Biochemist: The target is a DUF2922 domain-containing protein from Bacillaceae: MTKRLELIFENEMGGNVTLTLDNPVYPANPVVISSAMDSIVAQNVFTSTGGEIKAKKAARIVDRTVEVIDI

The starting antibody Fv, numbered sequentially along each chain, is: VH: EVQLVQSGAEVKKPGASVKVSCKASGYTGPLAFYHWVRQAPGQGLEWIGYILTYLGIITYARKFQGRVTMTADTSTSTVYMELSSLRSEDTAVYYCARTSDEGPEPEYYWGQGTLVTVSS VL: DVQVTQSPSSLSASVGDRVTITCRSSQSLLSSKGKNLLSWYLHKPGKAPQLLIYEASNRASGVPDRFSGSGSGTDFTLTISSLQPEDFATYYCQQTKYTPYTFGQGTKVEIK

Predicted structure:
């Protein structure tokens, strides 16, 4: 099983920007994640095709599983 | 109050690598931006890059891309900067700097600096 | 890369003088959040740099009120209203809007 953390931000144009991180700390600590996203917005560390990152929007854990079918 | 203590001075030959450590003590959250800045003799300050701890997000200045590696060990509150393929022009004092936990100030806490000398 | 250029490169002044240093950026440093992403640092030989001003005009914690910053967009000024003996240093502006976060070349303030 492989878990990924998606951090979703809004850019200046209102579009979504998703930062994806492999093998995140799990279980996710929502307080630390929220603080991380606030720091990312405050430090102006990323730009996008729709401008600067304006606000945090959401965070989620995405977990992918594969079942191999024997054929 | 956060204090940053860097590893001691180093003397290296051209072509070698150096790894400088920066240990945070005092109250520290698990997440911070740590910047690396250097000053060569007779020169101004030069930004090398940052690492955002906890998430492991890293940005290097293009000039150093390919020669610099930044890492963090959150269990010891220590960040590292490794510079490879050293040249005499890399002789400098290397500083780490950490953002404040309590305000919008960018690089508020600074380490004491680490002199790296590259000579034949 | 964004270039920031300081003026003057050096100056001599007496204790009590008003000192003004300018910083000019090749691009606007005004962010989408309405903040001018320019900082001023003081640096003395053998010491770590010290943050004086962030976001163009906000004084960092513990910095005396004789230090002030002003400006917007591309043109910024650091003012020391009454120079003190401990203010002999090299001063740097730094932009933090675009990586790499470039410093100005520095302004050395010496006593007359």
């Amino acid at each position: 099983m492989t878990k990924r953390l998606e951090l979703i931000f809004e850019n200046e144009m209102g579009g979504n920007v998703t930062l994806t991180l492999d093998n995140p700390v799990y279980p996710a600590n929502p307080v630390v994640i929220s603080s991380a996203m606030d720091s990312i917005v405050a430090q102006n560390v990323f730009t996008s095709t729709g401008g600067e990152i304006k606000a945090k929007k959401a965070a989620r854990i995405v977990d992918r599983t594969v079942e191999v079918i024997d054929i | 109050e956060v204090q940053l203590v860097q590893s001691g001075a180093e003397v290296k030959k051209p072509g070698a690598s150096v790894k400088v450590s920066c240990k945070a003590s005092g109250y520290t959250g698990p997440l911070a931006f740590y910047h690396w800045v250097r000053q060569a003799p007779g020169q101004g300050l030069e930004w090398i890059g940052y690492i955002l701890t906890y998430l492991g997000i890293i940005t290097y200045a293009r000039k150093f891309q390919g020669r610099v590696t930044m890492t963090a060990d959150t269990s010891t509150s220590t960040v590292y900067m490794e510079l490879s393929s050293l040249r005499s022009e890399d002789t400098a004092v290397y500083y780490c700097a950490r953002t404040s936990d309590e305000g919008p100030e960018p690089e508020y806490y600074w380490g004491q600096g680490t002199l790296v000398t590259v000579s034949s | 890369d964004v270039q920031v250029t300081q003026s003057p490169s050096s100056l001599s002044a007496s204790v009590g003088d008003r000192v003004t240093i300018t910083c000019r950026s090749s691009q606007s440093l005004l962010s989408s959040k309405g903040k001018n992403l320019l900082s001023w640092y003081l640096h003395k030989p053998g010491k770590a740099p010290q943050l004086l001003i962030y976001e163009a005009s906000n004084r960092a914690s513990g910095v005396p009120d004789r230090f002030s910053g002003s400006g917007s967009g591309t043109d910024f000024t650091l003012t020391i209203s009454s120079l003190q003996p401990e203010d002999f240093a090299t001063y740097y502006c730094q932009q933090t809007k675009y990586t790499p976060y470039t410093f100005g070349q520095g302004t050395k303030v010496e006593i007359k």

Structural biologist: Every structure and binding outcome here comes from prediction, with nothing measured.

Biochemist: What do heavy-chain F33S and L55V do?

Structural biologist: That design scores below the start, which remains the running best. Heavy-chain F33 lies against target S39, I40, Q43 and V45, and heavy-chain L55 against target L21 and A36. Shrinking both probably costs hydrophobic packing, but the variant cannot be placed reliably.

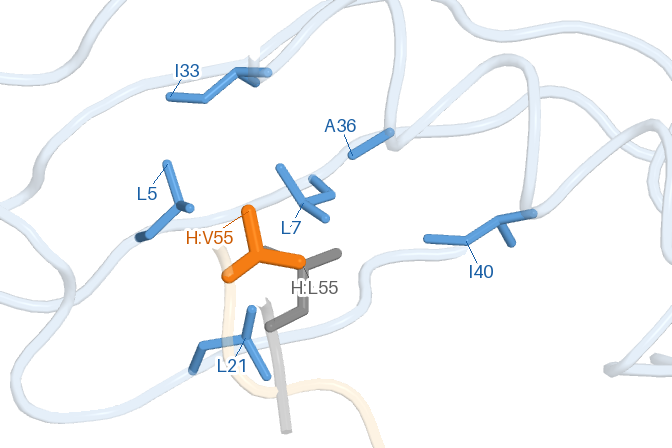
Heavy-chain L55V near target L21 and A36, with the old side chain gray, the new one orange and target residues blue. Only one of the repeated predictions is pictured each time, with dashes for its possible hydrogen bonds; the text follows the consensus of the predictions, so the two can differ.

Biochemist: How about heavy-chain I57G with light-chain S31T?

Structural biologist: The pair is expected to hurt. Heavy-chain I57 touches target L19, while light-chain S31 only grazes target E52. The new binding geometry is uncertain, though glycine plausibly leaves a nonpolar surface uncovered.

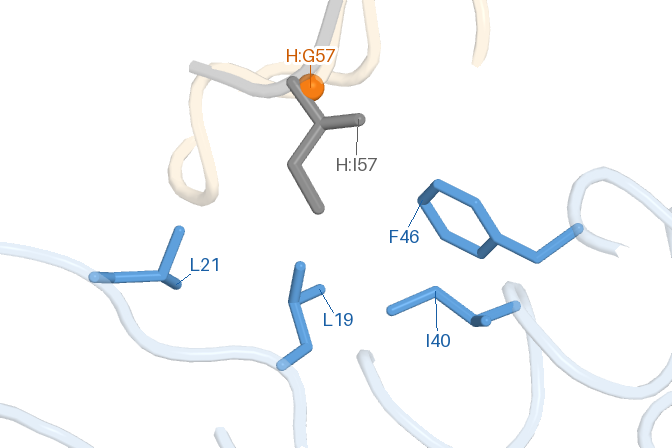
Heavy-chain I57G, overlaid on the starting pose, near target L19, L21 and I40.

Biochemist: And heavy-chain I57L with light-chain K97Y?

Structural biologist: The modelled interface improves greatly, making this the running best. Leucine reaches target L21 and I40 as well as L19, perhaps because it branches farther from the backbone than isoleucine. Tyrosine trades lysine's salt bridge with target E52 for a hydrogen bond and packing, and keeps the backbone bond to target N44. Elsewhere, heavy-chain Y54 gains a hydrogen bond to the backbone of target N29. Neither substitution can take sole credit.

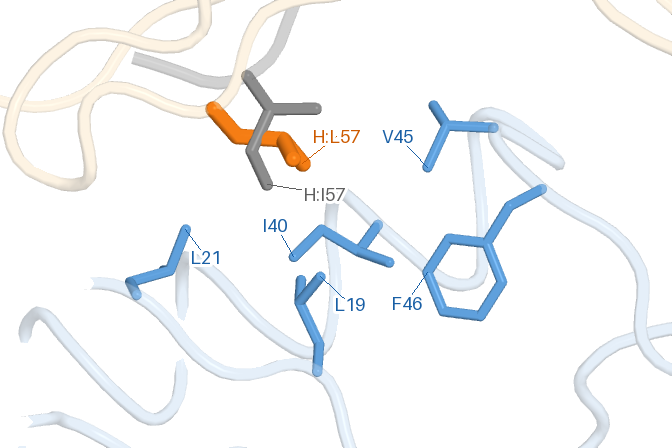
Heavy-chain I57L beside target L19, L21 and I40.

Biochemist: What happens on adding heavy-chain T99Y and light-chain L37F?

Structural biologist: This design scores far above the running best and replaces it. Threonine hardly reaches target Q43, whereas tyrosine rests against it and forms a hydrogen bond. Phenylalanine keeps leucine's contact with target N44 and also meets Q43. Flat rings may suit these flat amide groups, but other contacts shift too: heavy-chain D101 gains a hydrogen bond to target S39, and light-chain Y97 loses its backbone bond to target N44.

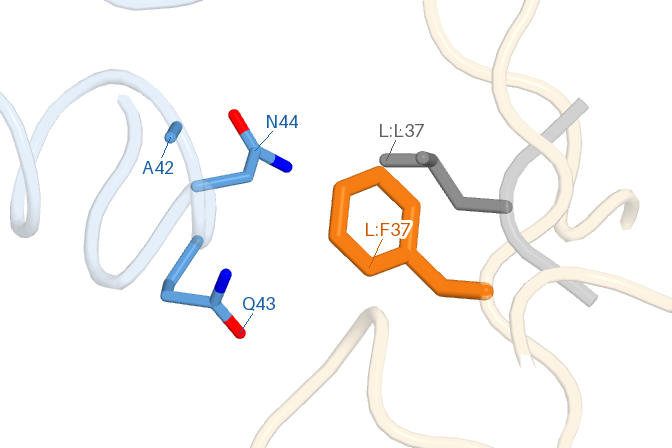
Light-chain L37F beside target Q43 and N44.

Biochemist: What about heavy-chain Y54M and L57Y?

Structural biologist: They are predicted to destabilize the complex severely. Methionine lacks the ring and hydroxyl of heavy-chain Y54, which covers target V25 and V32 and bonds to the N29 backbone. Tyrosine may be too bulky where leucine fits among target L19, L21 and I40. With no dependable pose, both explanations are tentative.

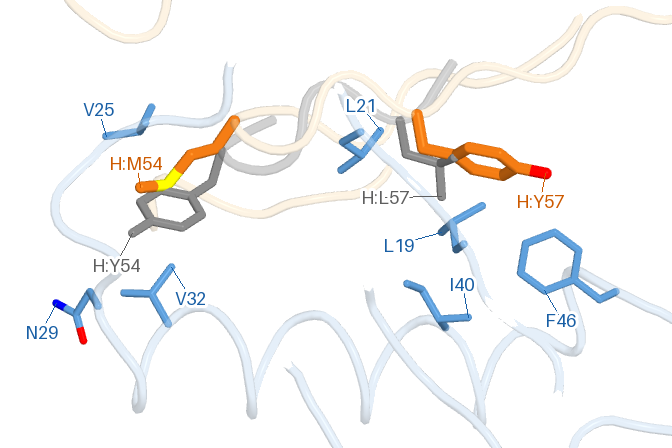
Heavy-chain Y54M and L57Y with target L19, L21, V25, N29 and V32.

Biochemist: How do heavy-chain Y50E and Y54L fare?

Structural biologist: By the model, this design is far less likely to bind. Heavy-chain Y50 only brushes target V45, but glutamate would bring a charge near that nonpolar residue, and leucine's side chain cannot hydrogen-bond to target N29. Either could matter, since the new contacts are unresolved.

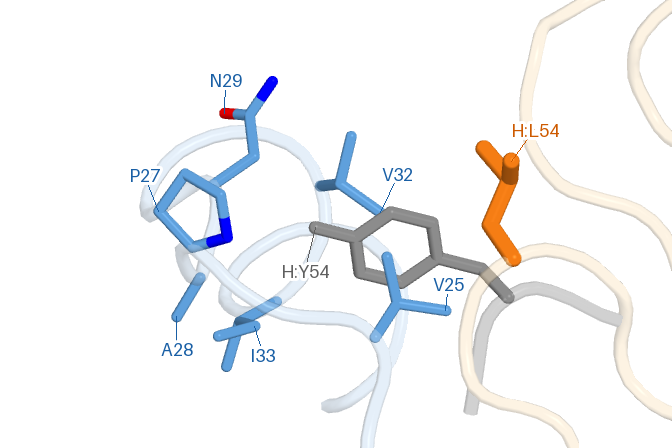
Heavy-chain Y54L near target V25, N29 and V32.

Biochemist: And heavy-chain F33W alone?

Structural biologist: It is predicted to stabilize the complex and joins the running best. In this background, phenylalanine in the first heavy-chain binding loop contacts target Q43 and V45. Tryptophan also covers target S39 and I40 and hydrogen-bonds to S39. Its larger ring system, carrying an NH donor, seems suited to this partly polar helix surface.

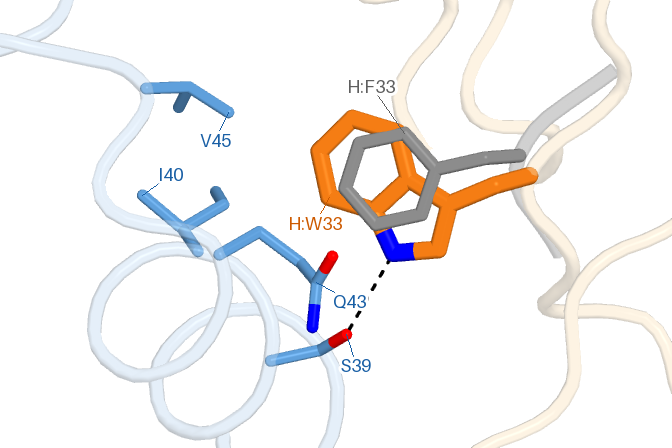
Heavy-chain F33W against target S39, I40, Q43 and V45.

Biochemist: What does heavy-chain L31M do in that same loop?

Structural biologist: It scores about level with the running best, so leucine stays. Both side chains lie on target S35 and A36, suggesting that either medium-sized hydrophobic residue serves.

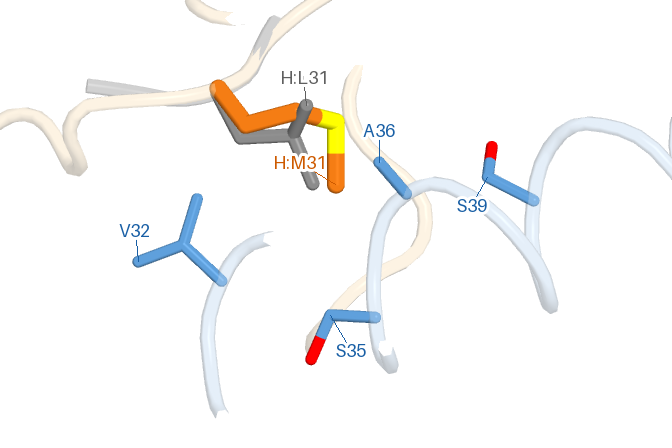
Heavy-chain L31M beside target S35 and A36.

Biochemist: What of heavy-chain L55K with light-chain S32K?

Structural biologist: The modelled interface deteriorates sharply. Leucine sits against target L21 and A36, where burying a charge would probably be costly. Serine hydrogen-bonds to target E12 and E52, and lysine might be too long there despite its complementary charge. No trustworthy pose emerges to separate these possibilities.

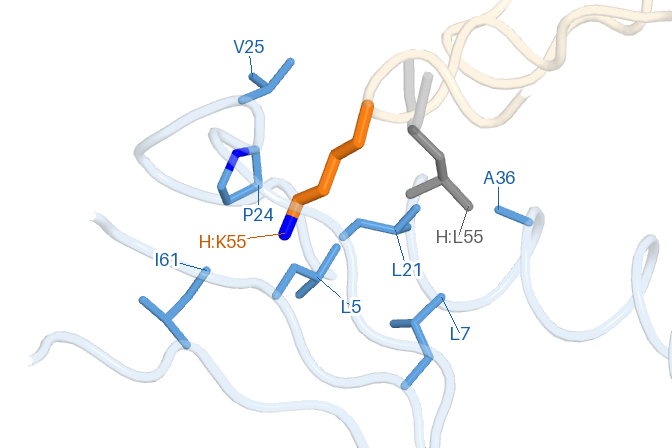
Heavy-chain L55K, overlaid on the running best's pose, near target L5, L7, L21 and A36.

Biochemist: Suppose heavy-chain W33F and light-chain F37L restore those starting residues?

Structural biologist: That scores below the running best. Heavy-chain residue 33 loses its hydrogen bond to target S39 and its contact with I40, while light-chain residue 37 lets go of target Q43. This agrees with tryptophan's earlier advantage, though the light chain's share remains unknown.

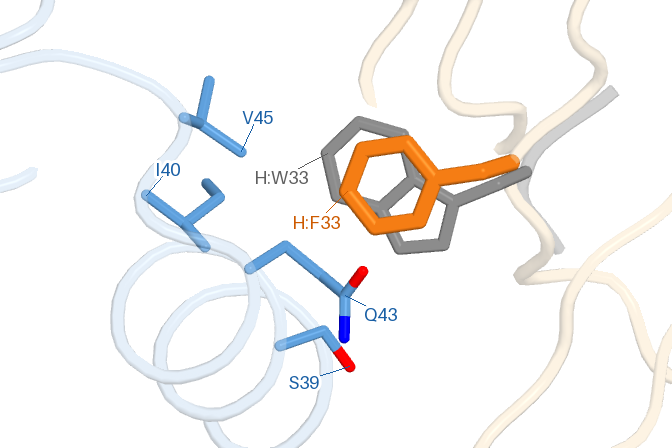
Heavy-chain W33F against target S39, I40, Q43 and V45.

Biochemist: How about light-chain S32V and Y97F?

Structural biologist: Predicted binding is essentially unchanged, and neither is kept. Valine replaces serine's side-chain hydrogen bonds to target E12 and E52 with packing, while the backbone bond to E52 survives. Phenylalanine only skims target N44 and E52. Light-chain K33 may compensate through a new salt bridge to target E52 and a hydrogen bond to N44.

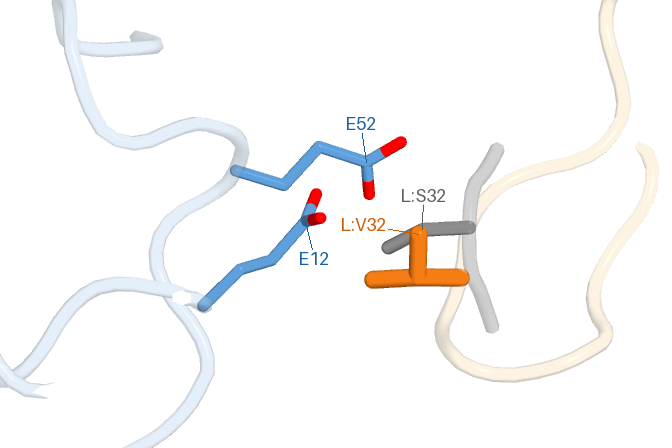
Light-chain S32V beside target E12 and E52.

Biochemist: And light-chain S32Y with F37T?

Structural biologist: These substitutions are expected to hurt. Tyrosine leans on target E12, E52 and K54, keeping the backbone bond to E52 but not serine's side-chain bonds. Threonine makes no lasting contact where phenylalanine covers target Q43 and N44. Since the previous design tolerates losing serine's bonds, I suspect the missing ring, although tyrosine's bulk could contribute.

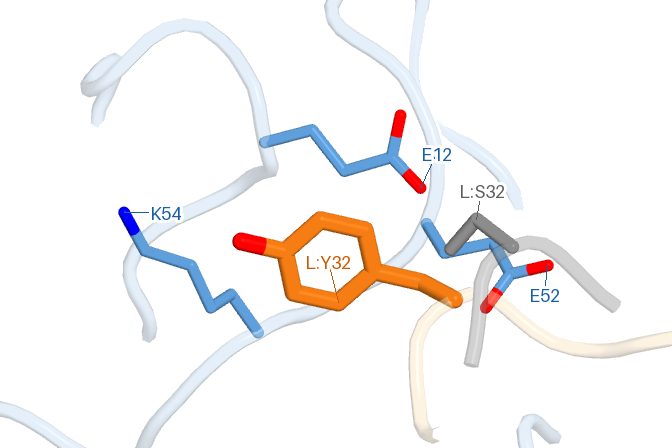
Light-chain S32Y beside target E12, E52 and K54.

Biochemist: What comes of heavy-chain P30Q and light-chain Y97R?

Structural biologist: The model finds this design about as likely to bind, so the running best stands. Glutamine gives up proline's contact with target V32. Arginine forms a salt bridge with target E52 in place of tyrosine's hydrogen bond and packing. Both positions may be permissive, or the effects may cancel.

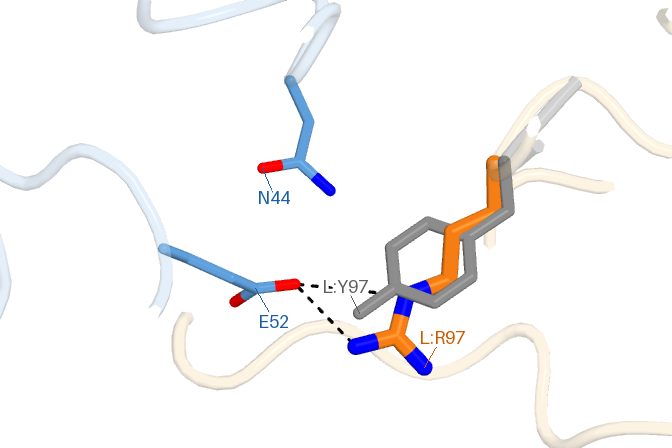
Light-chain Y97R near target N44 and E52.

Biochemist: How do heavy-chain L31W and L52S compare?

Structural biologist: The modelled interface deteriorates. Tryptophan extends leucine's footprint from target S35 and A36 to V32 and S39, and hydrogen-bonds to S35. Serine, however, loses the hold of heavy-chain L52 on target I40, and heavy-chain W33 slips off target Q43. Those losses may outweigh the added surface.

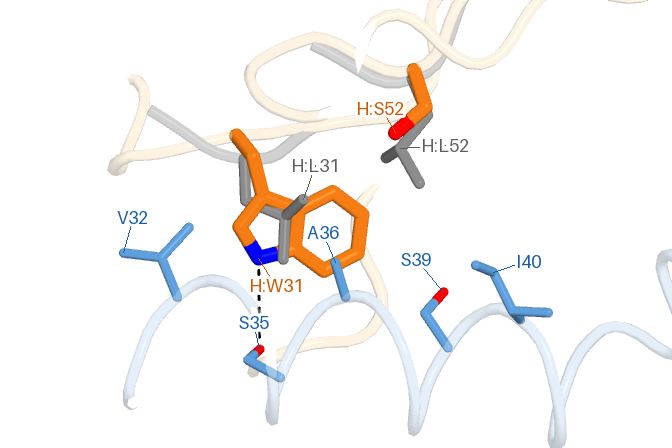
Heavy-chain L31W and L52S along target V32, S35, A36, S39 and I40.

Biochemist: What about heavy-chain P30M and L55Y?

Structural biologist: This design scores far below the running best. Methionine loses proline's contact with target V32. Tyrosine keeps leucine's partners, target L21 and A36, and adds L5, P24, V32 and I33, but neighbouring heavy-chain Y54 loses its bond to target N29. The contacts alone do not explain so large a drop; perhaps the ring strains the loop's fit.

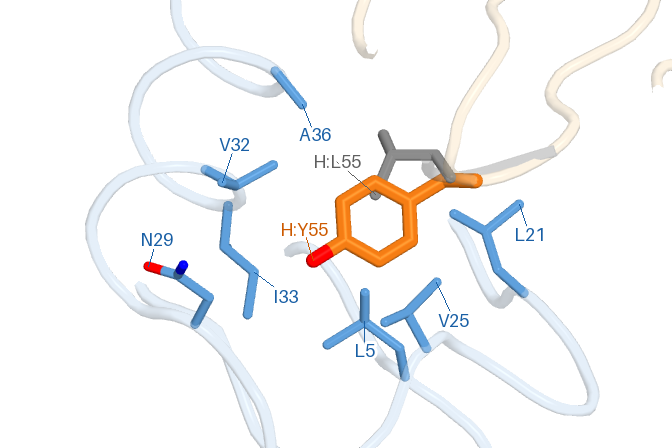
Heavy-chain L55Y among target L5, L21, V32, I33 and A36.

Biochemist: And heavy-chain Y54S by itself?

Structural biologist: It is predicted to destabilize the complex. Serine makes only glancing contact with target V32 and A36, giving up tyrosine's packing against V25 and V32 and its bond to the N29 backbone. This isolates the position, and suggests that losing the same ring and hydroxyl contributes to the earlier methionine and leucine results.

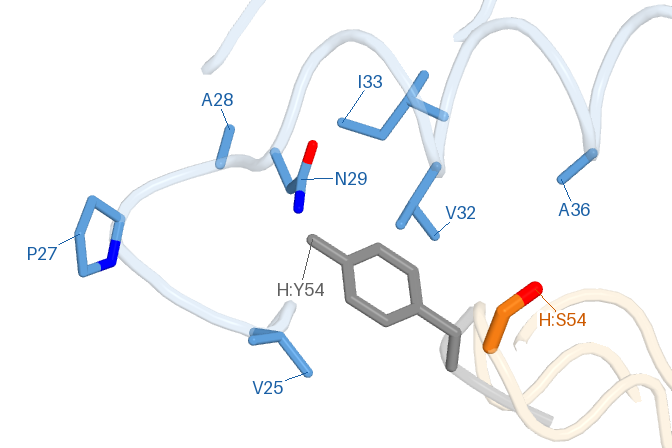
Heavy-chain Y54S near target V25, N29, V32 and A36.

Biochemist: Which design is best overall?

Structural biologist: The one carrying heavy-chain F33W, I57L and T99Y with light-chain L37F and K97Y, which scores far above the start: VH: EVQLVQSGAEVKKPGASVKVSCKASGYTGPLAWYHWVRQAPGQGLEWIGYILTYLGLITYARKFQGRVTMTADTSTSTVYMELSSLRSEDTAVYYCARYSDEGPEPEYYWGQGTLVTVSS VL: DVQVTQSPSSLSASVGDRVTITCRSSQSLLSSKGKNFLSWYLHKPGKAPQLLIYEASNRASGVPDRFSGSGSGTDFTLTISSLQPEDFATYYCQQTYYTPYTFGQGTKVEIK

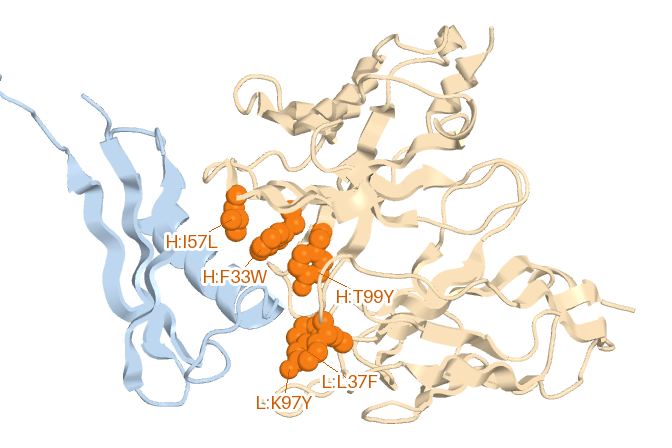
The whole final complex, with the target pale blue, the binder pale orange and side chains that differ from the start as orange spheres.

Biochemist: What does this target want from a binder?

Structural biologist: The predictions favor leucines at heavy-chain 52, 55 and 57, covering the hydrophobic patch of target L19, L21, A36 and I40. Around it they favor aromatics that can hydrogen-bond: heavy-chain W33 at target S39, heavy-chain Y54 at the target N29 backbone, and heavy-chain Y99 at target Q43, joined by the nonpolar ring of light-chain F37. Of these, only heavy-chain W33 and Y54 are supported by single substitutions.

There appears to be more freedom at heavy-chain 31, which accepts methionine, and at light-chain 32 and 97, facing target E52. Judging mostly from paired substitutions, the predictions disfavor shrinking the central leucines or the aromatics, placing charges against nonpolar target residues, and putting tyrosine at heavy-chain 55 or 57. A side chain that touches more of the target does not necessarily improve predicted binding.